Biochemist: Which surface of the target does this antibody Fv cover?

Structural biologist: The target is a UPF0033 domain-containing protein from Cyanobacteriota. The Fv lies along a glutamate-rich strand and reaches onto a neighbouring helix and a loop near the N-terminus. Every structure and binding change here is a computed prediction, with nothing measured at the bench.

Biochemist: The target sequence is: MSDSPLSEHNYNNNQPFIADAHLDLRGTPCPINFVRTKLKLEQMPPNSLLEVWLDPGEPVEQVPDSLVMEGYQLESIEERQEFFSLLIRRPTSLSIMER

The starting Fv is: VH: QVQLVQSGAEVKKPGSSVKVSCKASGYTIRFYAHHWVRQAPGQGLEWIGVIQVFYGKTAYNQKFKGRATITADKSTSTAYMELSSLRSEDTAVYYCARGEGVERYGGGGFIVWGQGTLVTVSS VL: QIQLTQSPSSLSASVGDRVTITCSASSSVNYMYWYQQKPGKAPKAWIYKTSNLESGVPSRFSGSGSGTDYTLTISSLQPEDFATYYCQQGQGDDYTFGGGTKVEIK

Backbone model:
């Protein structure tokens, strides 16, 4: 399966990203928050977009790095009032490499 | 306390370069976009460029591409903007500013601002 | 590059007046951002994502608009509102400011 760059539509930023699913992991410690994120992403079709809410501190400092190391694409990290919102994409190449 | 503190005013001759620093405190710089914006005396605001630290990506206003270089040093929590081949019209207050996070494809606004650094270019 | 045209470039109004500042984009944008700047000071974030007031911004301020046409409104002008207001858009790697609107109190 080809690992093509993101579409020109995404680069033009014509619309805000719209997540295909949402996972609220506030109050969930590491590494359980990472495991739940990964399991949710693996249940979604390739190229799907997941929104995850994480607490400040260890969750937001570790989960993004762990996801990137596993081959997921982190599209954004946004600070909200007392938490962070991550948008994570399950890339097509990850579906080939992960079983 | 989230804060951006910039280096002091500089006086430069035409043709030289200037490097302005922006020290961040109260947050982890790798998770935020850091912008540079300038304002010539009596004039409006002009965007120079951005670094998306998490992605290691930079983008520049085409007007400054080739003259402006934006970098960040995570170990010192400091962003930098260097402008080369200075001219008198580069005299301005230079601001650093932070967004709400990182966006792989850019976008957004400027939430936290540094105090500004006056750069004067004259012979 | 999306150009932003602010109108008016300056205005003078009395305390208690309703003030409207417009910002027109050369092509459609998703959000507009607004900044207040007082002389000798850095700009302050004022309104984000078109209509959301930053913390500490008085409720007499509001933002609205969509597509190419955006406004900042002060429902009852106060002496502390003397400042220059800038609109800004940021889509992709294209970040531009309006020319500014200087608000003076009579």
């Amino acid at each position: 399966m080809s690992d093509s760059p993101l579409s020109e539509h995404n680069y033009n930023n014509n619309q805000p990203f719209i997540a295909d699913a949402h996972l609220d992991l506030r109050g969930t410690p590491c590494p359980i928050n990472f495991v739940r994120t990964k399991l949710k992403l693996e249940q979604m079709p390739p190229n799907s977009l997941l929104e995850v809410w994480l607490d400040p501190g260890e969750p937001v400092e570790q989960v993004p790095d762990s996801l990137v190391m596993e081959g997921y694409q982190l599209e954004s990290i946004e600070e909200r009032q007392e938490f962070f919102s991550l948008l994570i994409r399950r890339p097509t190449s990850l579906s080939i490499m992960e079983r | 306390q989230v804060q951006l503190v910039q280096s002091g005013a500089e006086v430069k001759k035409p043709g030289s370069s200037v490097k302005v620093s922006c020290k961040a405190s109260g947050y982890t710089i790798r998770f935020y976009a850091h912008h540079w914006v300038r304002q010539a005396p009596g004039q409006g605001l002009e965007w120079i460029g951005v670094i998306q630290v998490f992605y290691g990506k930079t983008a520049y206003n085409q007007k400054f591409k080739g003259r402006a270089t934006i970098t960040a040093d995570k170990s010192t929590s400091t962003a930098y903007m260097e402008l080369s081949s200075l001219r008198s019209e580069d005299t301005a207050v230079y601001y650093c500013a932070r967004g709400e996070g990182v966006e792989r494809y850019g976008g957004g606004g400027f939430i936290v601002w540094g105090q500004g650094t006056l750069v004067t270019v004259s012979s | 590059q999306i150009q932003l045209t602010q109108s008016p470039s300056s205005l003078s109004a009395s305390v208690g007046d309703r003030v409207t500042i417009t910002c027109s984009a050369s092509s459609s944008v998703n959000y507009m951002y607004w900044y207040q700047q007082k002389p000798g000071k850095a700009p302050k974030a004022w309104i984000y994502k078109t209509s959301n007031l930053e913390s500490g911004v008085p409720s007499r301020f509001s933002g609205s608009g969509s597509g190419t046409d955006y406004t900042l409104t002060i429902s009852s002008l106060q002496p502390e509102d003397f400042a220059t207001y800038y609109c800004q858009q940021g889509q992709g790697d294209d970040y531009t400011f309006g020319g500014g609107t200087k608000v003076e109190i009579k």

How do they fit together?

Structural biologist: I number sequentially along each chain and call binder residues heavy or light; the rest are the target's. In CDR-H3, heavy Glu100, Val102 and Arg104 pair backbone to backbone with the strand's Glu79, Ile77 and Glu75. Heavy Phe31 and Phe54 lie between strand and helix, while light Asn30 meets the loop. Each variant is built on, and compared with, the best design so far, which I call the parent.

Biochemist: With heavy Tyr32Asp + Gly101Phe + Arg104Trp + Tyr105Leu, would the binder hold the target more firmly?

Structural biologist: No, far less firmly, by prediction. In the parent, heavy Tyr32 hydrogen-bonds to Glu79, heavy Arg104 forms a salt bridge with Glu75, and heavy Tyr105 rests against Leu6, Tyr11 and Phe17. Heavy Gly101 only grazes the strand. The variant has no reliable placement. Adding an acid and removing a base probably suits this acidic strand poorly, but no single replacement can be blamed.

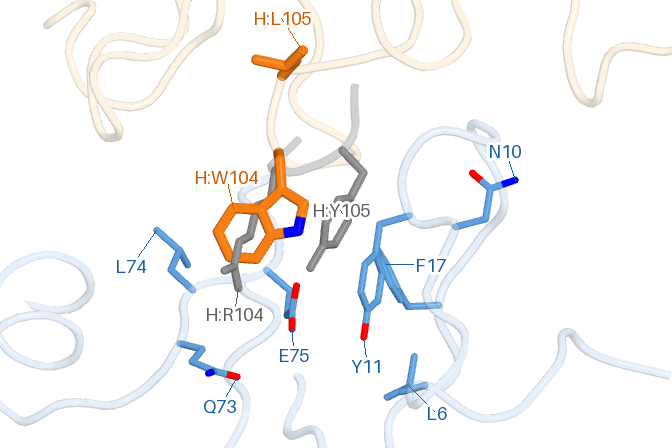
Heavy Arg104Trp + Tyr105Leu near target Tyr11, Phe17 and Glu75, with old side chains gray, new ones orange and target residues blue. Throughout, dashed lines are the polar contacts of just the one model drawn; some don't hold up in repeat predictions, and the text doesn't count them.

Biochemist: Does heavy Gly106Val leave affinity intact?

Structural biologist: No, predicted affinity drops steeply. This CDR-H3 glycine has no lasting contact with the target, and the variant's position is uncertain, so contacts don't explain the loss. Perhaps the loop needs a backbone shape or a tight clearance that branched valine cannot manage.

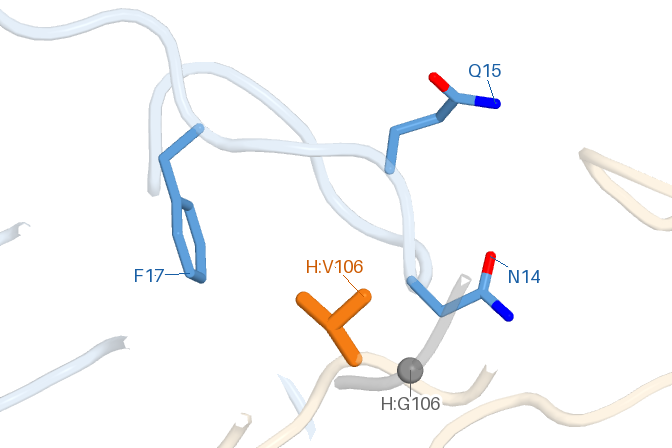
Heavy Gly106Val with target Asn14, Gln15 and Phe17.

Biochemist: Does heavy Glu103Pro + Tyr105Glu reduce the hold?

Structural biologist: Yes, the modelled hold is greatly reduced, and no dependable complex emerges. Heavy Glu103 only brushes Glu75 and Ser76, but it sits between residues that pair with the strand, where proline could distort the backbone. Heavy Tyr105Glu also trades a packed ring for an acid. Either could be responsible.

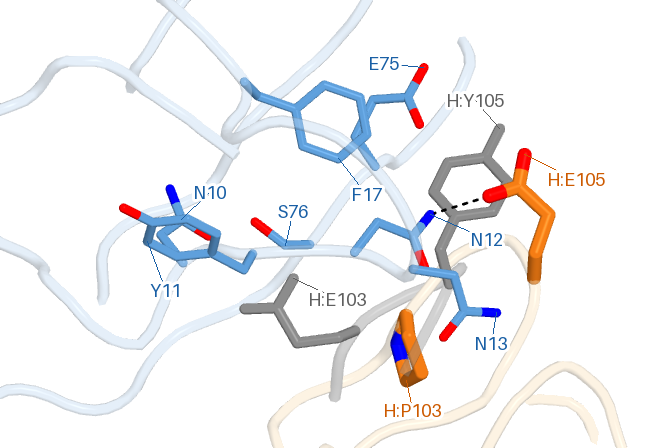
Heavy Glu103Pro + Tyr105Glu with target Tyr11, Phe17, Glu75 and Ser76.

Biochemist: Is heavy Arg30Tyr worth pursuing for binding?

Structural biologist: No, it is expected to bind far worse. This CDR-H1 arginine forms a salt bridge with Asp65 on the helix. The variant cannot be placed with confidence, but neutral tyrosine cannot supply that charge pair, which is the likely cost.

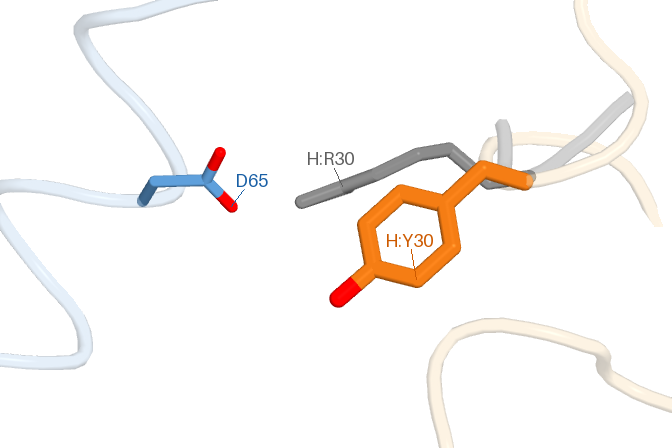
Heavy Arg30Tyr, laid onto the parent's pose, beside target Asp65.

Biochemist: Would heavy Arg30Met + Tyr32Asn + Arg104Lys + Tyr105Phe give a firmer grip?

Structural biologist: No, the computed grip is far weaker, with no trustworthy new contacts. Methionine removes the charge facing Asp65, and asparagine removes the ring lying against Glu79 and Phe84. The lysine and phenylalanine replacements look milder, but their effects cannot be separated from the rest.

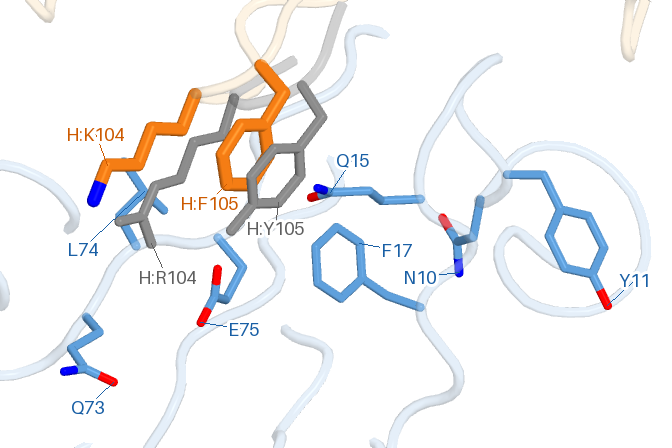
Heavy Arg104Lys + Tyr105Phe with target Tyr11, Phe17, Gln73 and Glu75.

Biochemist: Does affinity survive heavy Tyr32Asp on its own?

Structural biologist: No, predicted affinity falls sharply. This CDR-H1 tyrosine hydrogen-bonds to Glu79 and packs against both it and Phe84. The variant's geometry is unresolved, but I infer that aspartate is too short for that packing and is repelled by Glu79.

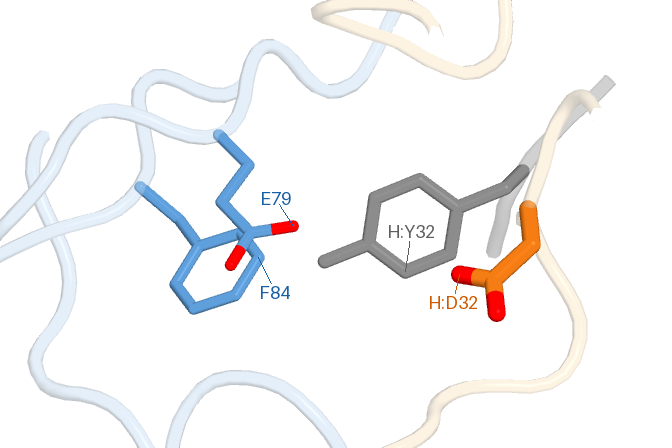
Heavy Tyr32Asp with target Glu79 and Phe84.

Biochemist: Does heavy Arg30Trp loosen the hold?

Structural biologist: Yes, the predicted hold is much looser, without a settled binding mode. Like tyrosine, tryptophan offers a bulky neutral ring where the parent pairs a positive charge with Asp65. Aromatic surface seems a poor substitute for that salt bridge.

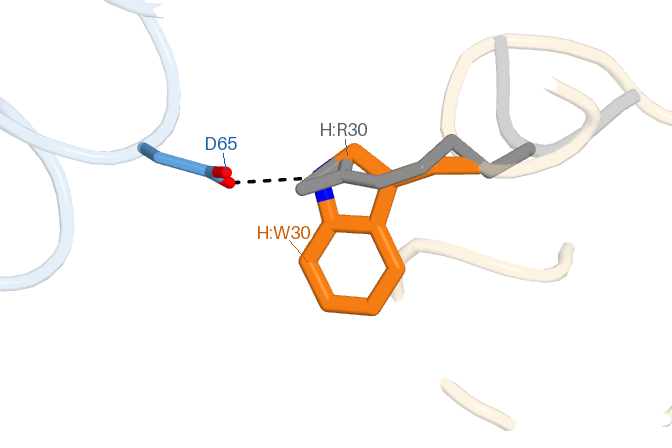
Heavy Arg30Trp beside target Asp65.

Biochemist: Is heavy Tyr32His + Glu103Asp + Arg104Gly + Gly106Ala worth taking further?

Structural biologist: No, modelled binding is far worse, and the arrangement is uncertain. Heavy Arg104Gly removes the side chain that engages Gln73 and Glu75, and may slacken the paired backbone. Heavy Gly106Ala alters the glycine where valine fares badly. Both are suspects, but the histidine and aspartate cannot be judged separately here.

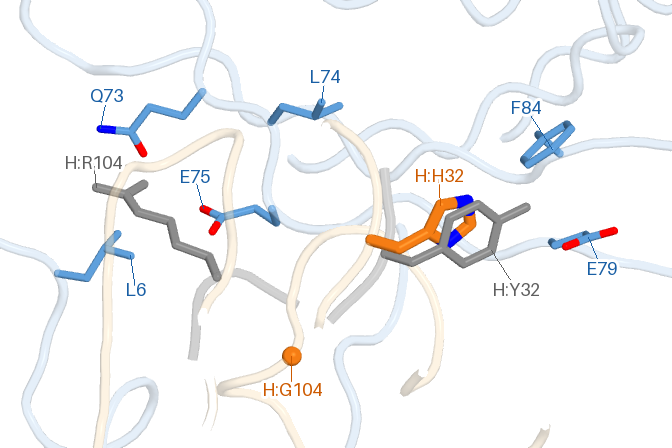
Heavy Tyr32His + Arg104Gly, laid onto the parent's pose, with target Gln73, Glu75, Glu79 and Phe84.

Biochemist: With heavy Tyr105Arg, would the binder hold on more firmly?

Structural biologist: Yes, far more firmly in the prediction, and this becomes the parent. Tyrosine lies against Leu6, Tyr11 and Phe17. Arginine keeps Phe17, adds packing with Asn14 and hydrogen-bonds to the Gln15 backbone, while neighbouring heavy Arg104 gains packing against Gln73. A flexible hydrogen-bond donor may suit this polar loop, although shedding the ring could also be what helps.

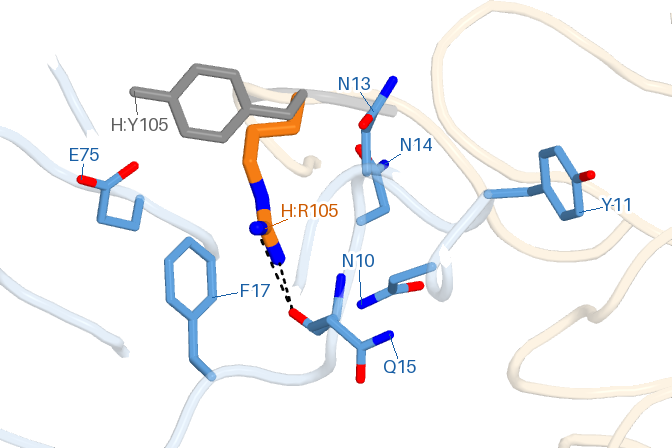
Heavy Tyr105Arg with target Tyr11, Asn14, Gln15 and Phe17.

Biochemist: Does heavy Tyr32His + Tyr55Phe leave affinity as it is?

Structural biologist: No, predicted affinity actually rises, and both replacements carry forward. Histidine keeps the hydrogen bond and packing with Glu79 but loses Phe84. In CDR-H2, heavy Phe55 stays against Leu74 while giving up the hydroxyl's bonds to the Leu74 and Glu75 backbone. Heavy Phe31 also picks up Val60. With several interactions lost, the contacts don't readily explain the gain, and neither replacement earns sole credit.

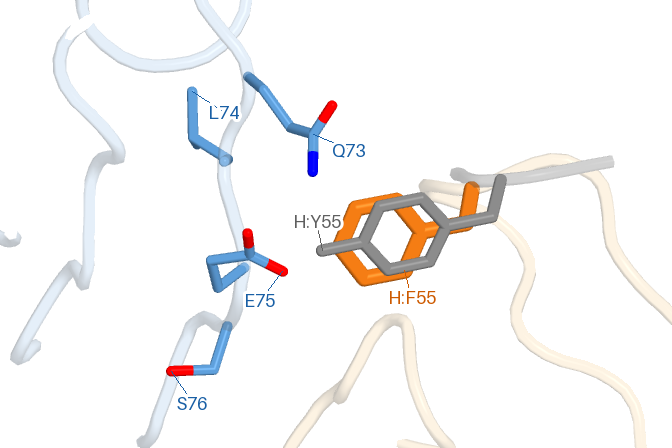
Heavy Tyr55Phe with target Leu74, Glu75 and Ser76.

Biochemist: Does heavy Thr28Asn + heavy Phe31Leu + heavy His32Tyr + light Gln91Glu weaken the hold?

Structural biologist: No, the computed hold becomes firmer, making this the parent. Heavy Tyr32 regains Phe84 and still bonds to Glu79. Heavy Leu31 keeps Val60 but drops the phenylalanine's contacts with Glu61, Ile77 and Phe84, and heavy Phe54 adds Asp65. Before and after, heavy position 28 skims Glu61 and light position 91 leans on Asn14. The smaller leucine might leave tyrosine room against Phe84, but the gain belongs to the whole set.

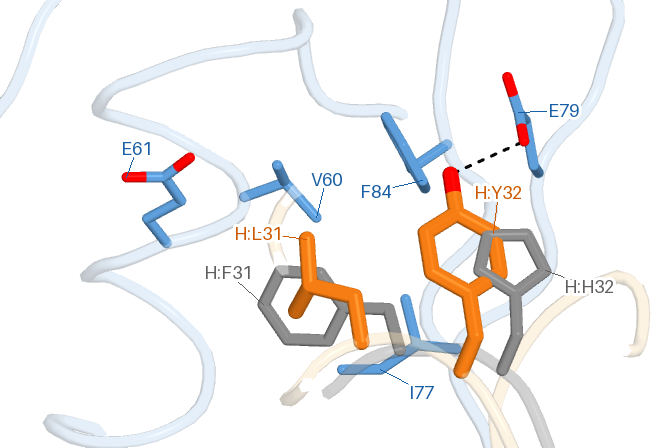
Heavy Phe31Leu + His32Tyr with target Val60, Ile77, Glu79 and Phe84.

Biochemist: Is heavy Asn28Arg + heavy Phe54Tyr + heavy Arg104Tyr + light Val29Arg worth pursuing?

Structural biologist: No, it is predicted to bind far worse, with no credible placement. Heavy Phe54 nestles among Pro64, Asp65, Val68, Leu74 and Ile77, a mostly nonpolar patch where a hydroxyl may be costly to bury. Heavy Arg104Tyr removes the charge paired with Glu75. The other two positions have little or no target contact in the parent, though that doesn't clear them.

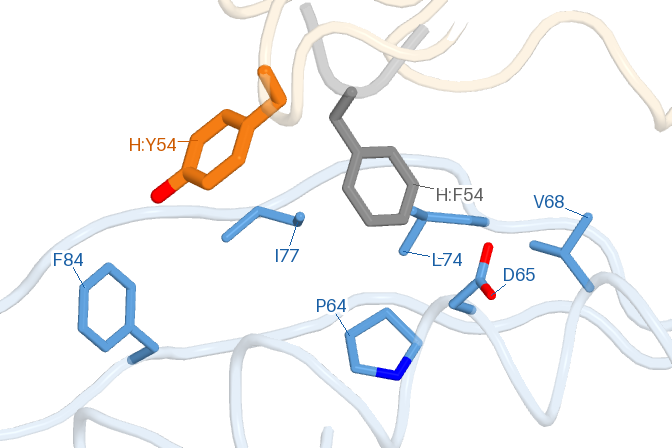
Heavy Phe54Tyr with target Pro64, Asp65, Val68, Leu74 and Ile77.

Biochemist: Would light Tyr31Arg make the binder hold more firmly?

Structural biologist: No, it is expected to hold about as firmly as before, so the parent stays. Either side chain at this CDR-L1 position only grazes Pro16, which suggests a peripheral site. Light Gly92 gains a backbone hydrogen bond to Asn14, without evident benefit.

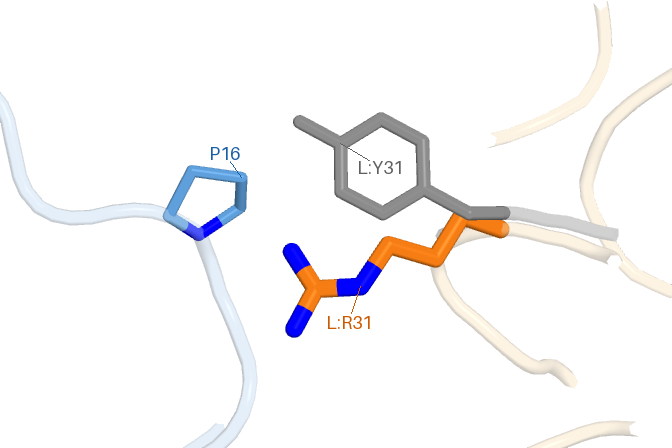
Light Tyr31Arg beside target Pro16.

Biochemist: Does heavy Glu100Lys + heavy Glu103Ser + heavy Arg105Ser + light Glu54Gln leave affinity intact?

Structural biologist: Yes, modelled affinity is about the same, and the parent is kept. Heavy position 100 retains its backbone bond to Glu79 despite the charge reversal, heavy position 103 stays marginal, and light position 54 still lacks steady contact. Heavy Ser105 loses arginine's bonds to the Asn13 and Gln15 backbone and its packing with Asn13 and Phe17, and heavy Phe54 loses Asp65. Removing acids may offset those losses against an acidic target, or the arginine's contacts may matter less than they appear to.

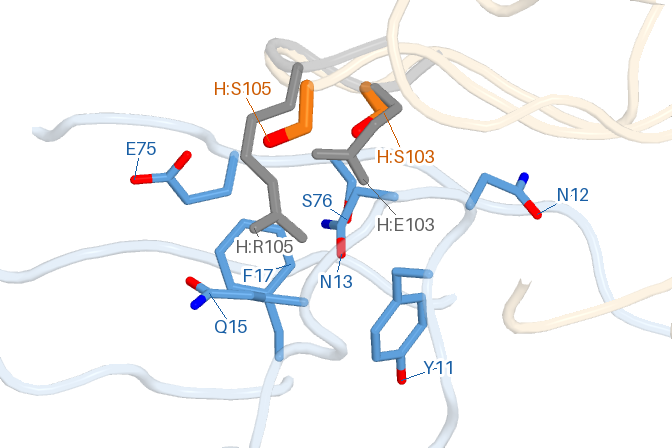
Heavy Glu103Ser + Arg105Ser with target Asn13, Gln15, Phe17 and Glu75.

Biochemist: Does heavy Tyr32Leu reduce the hold?

Structural biologist: Yes, the predicted hold is reduced. Leucine hardly reaches Glu79, so the hydrogen bond and the packing with Glu79 and Phe84 disappear, as does heavy Phe54's contact with Asp65. Hydrophobicity alone seems insufficient here.

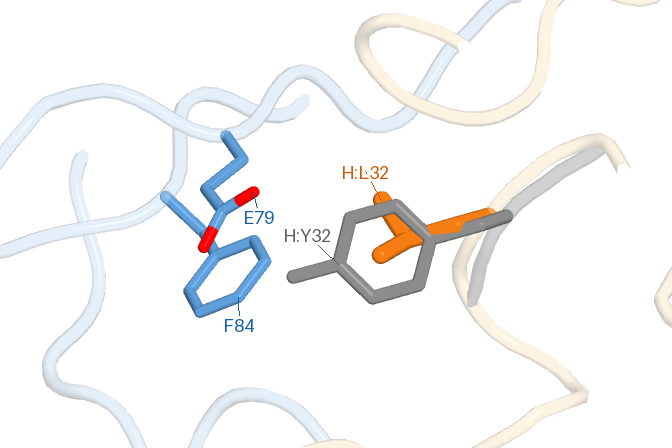
Heavy Tyr32Leu with target Glu79 and Phe84.

Biochemist: Is heavy Tyr32Glu worth following up?

Structural biologist: No, computed binding is far worse. Glutamate keeps none of tyrosine's contacts with Glu79 or Phe84, and heavy Phe54 again loses Asp65. Both acids fare very badly at this position, which is consistent with repulsion by Glu79.

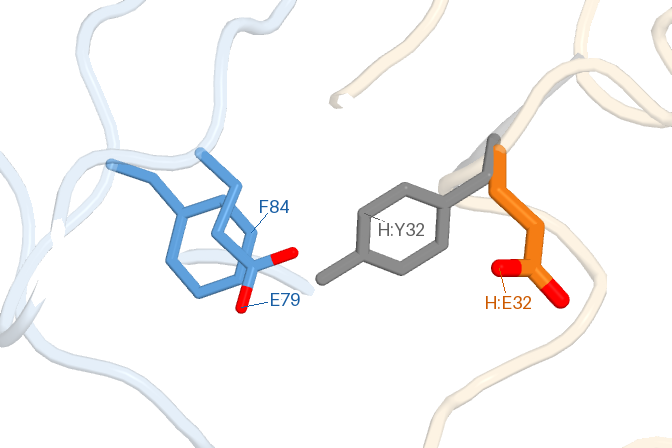
Heavy Tyr32Glu with target Glu79 and Phe84.

Biochemist: With heavy Leu31Trp + light Gly90Arg, would the grip be firmer?

Structural biologist: No, it is predicted to be far weaker, and the complex is poorly defined. Tryptophan might crowd the spot where heavy Leu31 meets Val60. Light Gly90 has no persistent target contact, but arginine there could disturb CDR-L3 or its neighbours. I cannot separate the two.

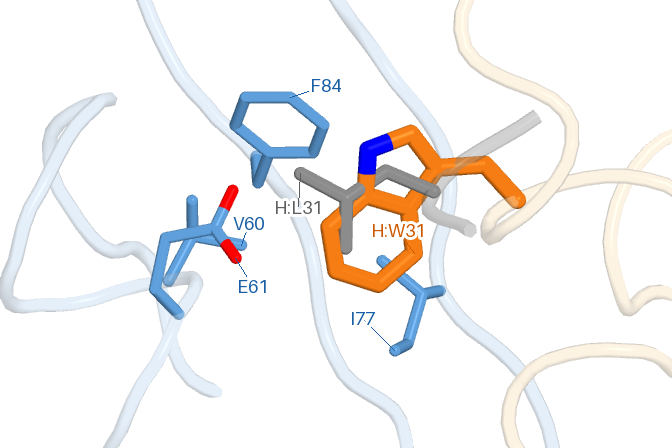
Heavy Leu31Trp with target Val60, Glu61, Ile77 and Phe84.

Biochemist: Does heavy Arg30Lys + heavy Leu31Phe + heavy Phe54Leu + light Glu91Tyr preserve affinity?

Structural biologist: No, expected affinity drops a long way. Heavy Lys30 still pairs with Asp65, light Tyr91 still meets Asn14, and heavy Phe31 adds Glu61 and Ile77. Heavy Asn28 even gains a hydrogen bond to Glu61, and heavy Glu103 settles against Phe17. But heavy Leu54 keeps only Leu74 and Ile77, letting go of the helix. Heavy Tyr32 loses Phe84, heavy Val102 loses its packing with Ile77, and heavy Arg104 loses its salt bridge to Glu75. The interface may shift around the smaller leucine, though that replacement is not isolated.

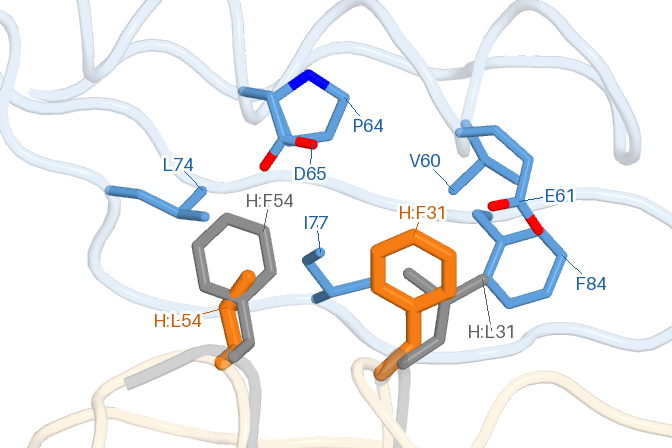
Heavy Leu31Phe + Phe54Leu with target Val60, Pro64, Asp65, Leu74 and Ile77.

Biochemist: Which design ranks best overall?

Structural biologist: The one carrying heavy Thr28Asn + Phe31Leu + Tyr55Phe + Tyr105Arg and light Gln91Glu, with tyrosine back at heavy position 32. Its interface is modelled confidently, and it is predicted to bind far better than the start.

Its sequence is: VH: QVQLVQSGAEVKKPGSSVKVSCKASGYNIRLYAHHWVRQAPGQGLEWIGVIQVFFGKTAYNQKFKGRATITADKSTSTAYMELSSLRSEDTAVYYCARGEGVERRGGGGFIVWGQGTLVTVSS VL: QIQLTQSPSSLSASVGDRVTITCSASSSVNYMYWYQQKPGKAPKAWIYKTSNLESGVPSRFSGSGSGTDYTLTISSLQPEDFATYYCQQGEGDDYTFGGGTKVEIK

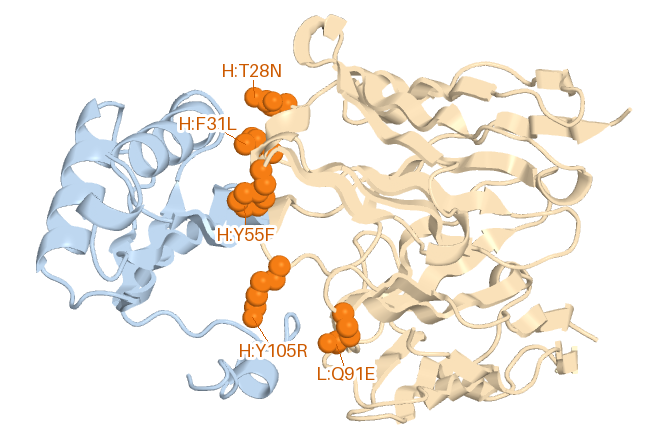
The whole final complex, with the target pale blue, the binder pale orange and side chains that differ from the start as orange spheres.

Biochemist: So what does this target want from a binder?

Structural biologist: The predictions favor a CDR-H3 that pairs its backbone with the acidic strand, surrounded by positive charges: heavy Arg104 for Glu75, heavy Arg98 for Glu79 and light Lys49 for Glu78, although none is varied alone. Heavy position 32 wants a ring that can hydrogen-bond to Glu79, and tyrosine also reaches Phe84.

Toward the helix, they favor a positive charge at heavy position 30 for Asp65, with nonpolar side chains nearby: heavy Leu31 on Val60, heavy Phe54 spanning helix and strand, and heavy Phe55 on Leu74. Evidence for those nonpolar choices comes only from combined replacements. At the loop, arginine in place of tyrosine at heavy position 105 gives the clearest gain, though serine is tolerated in a variant that also sheds acids.

The predictions argue against acids or leucine at heavy position 32, aromatics at heavy position 30 and valine in place of heavy Gly106. Less directly, they discourage replacing heavy Phe54 or heavy Arg104, or putting proline into the stretch that pairs with the strand.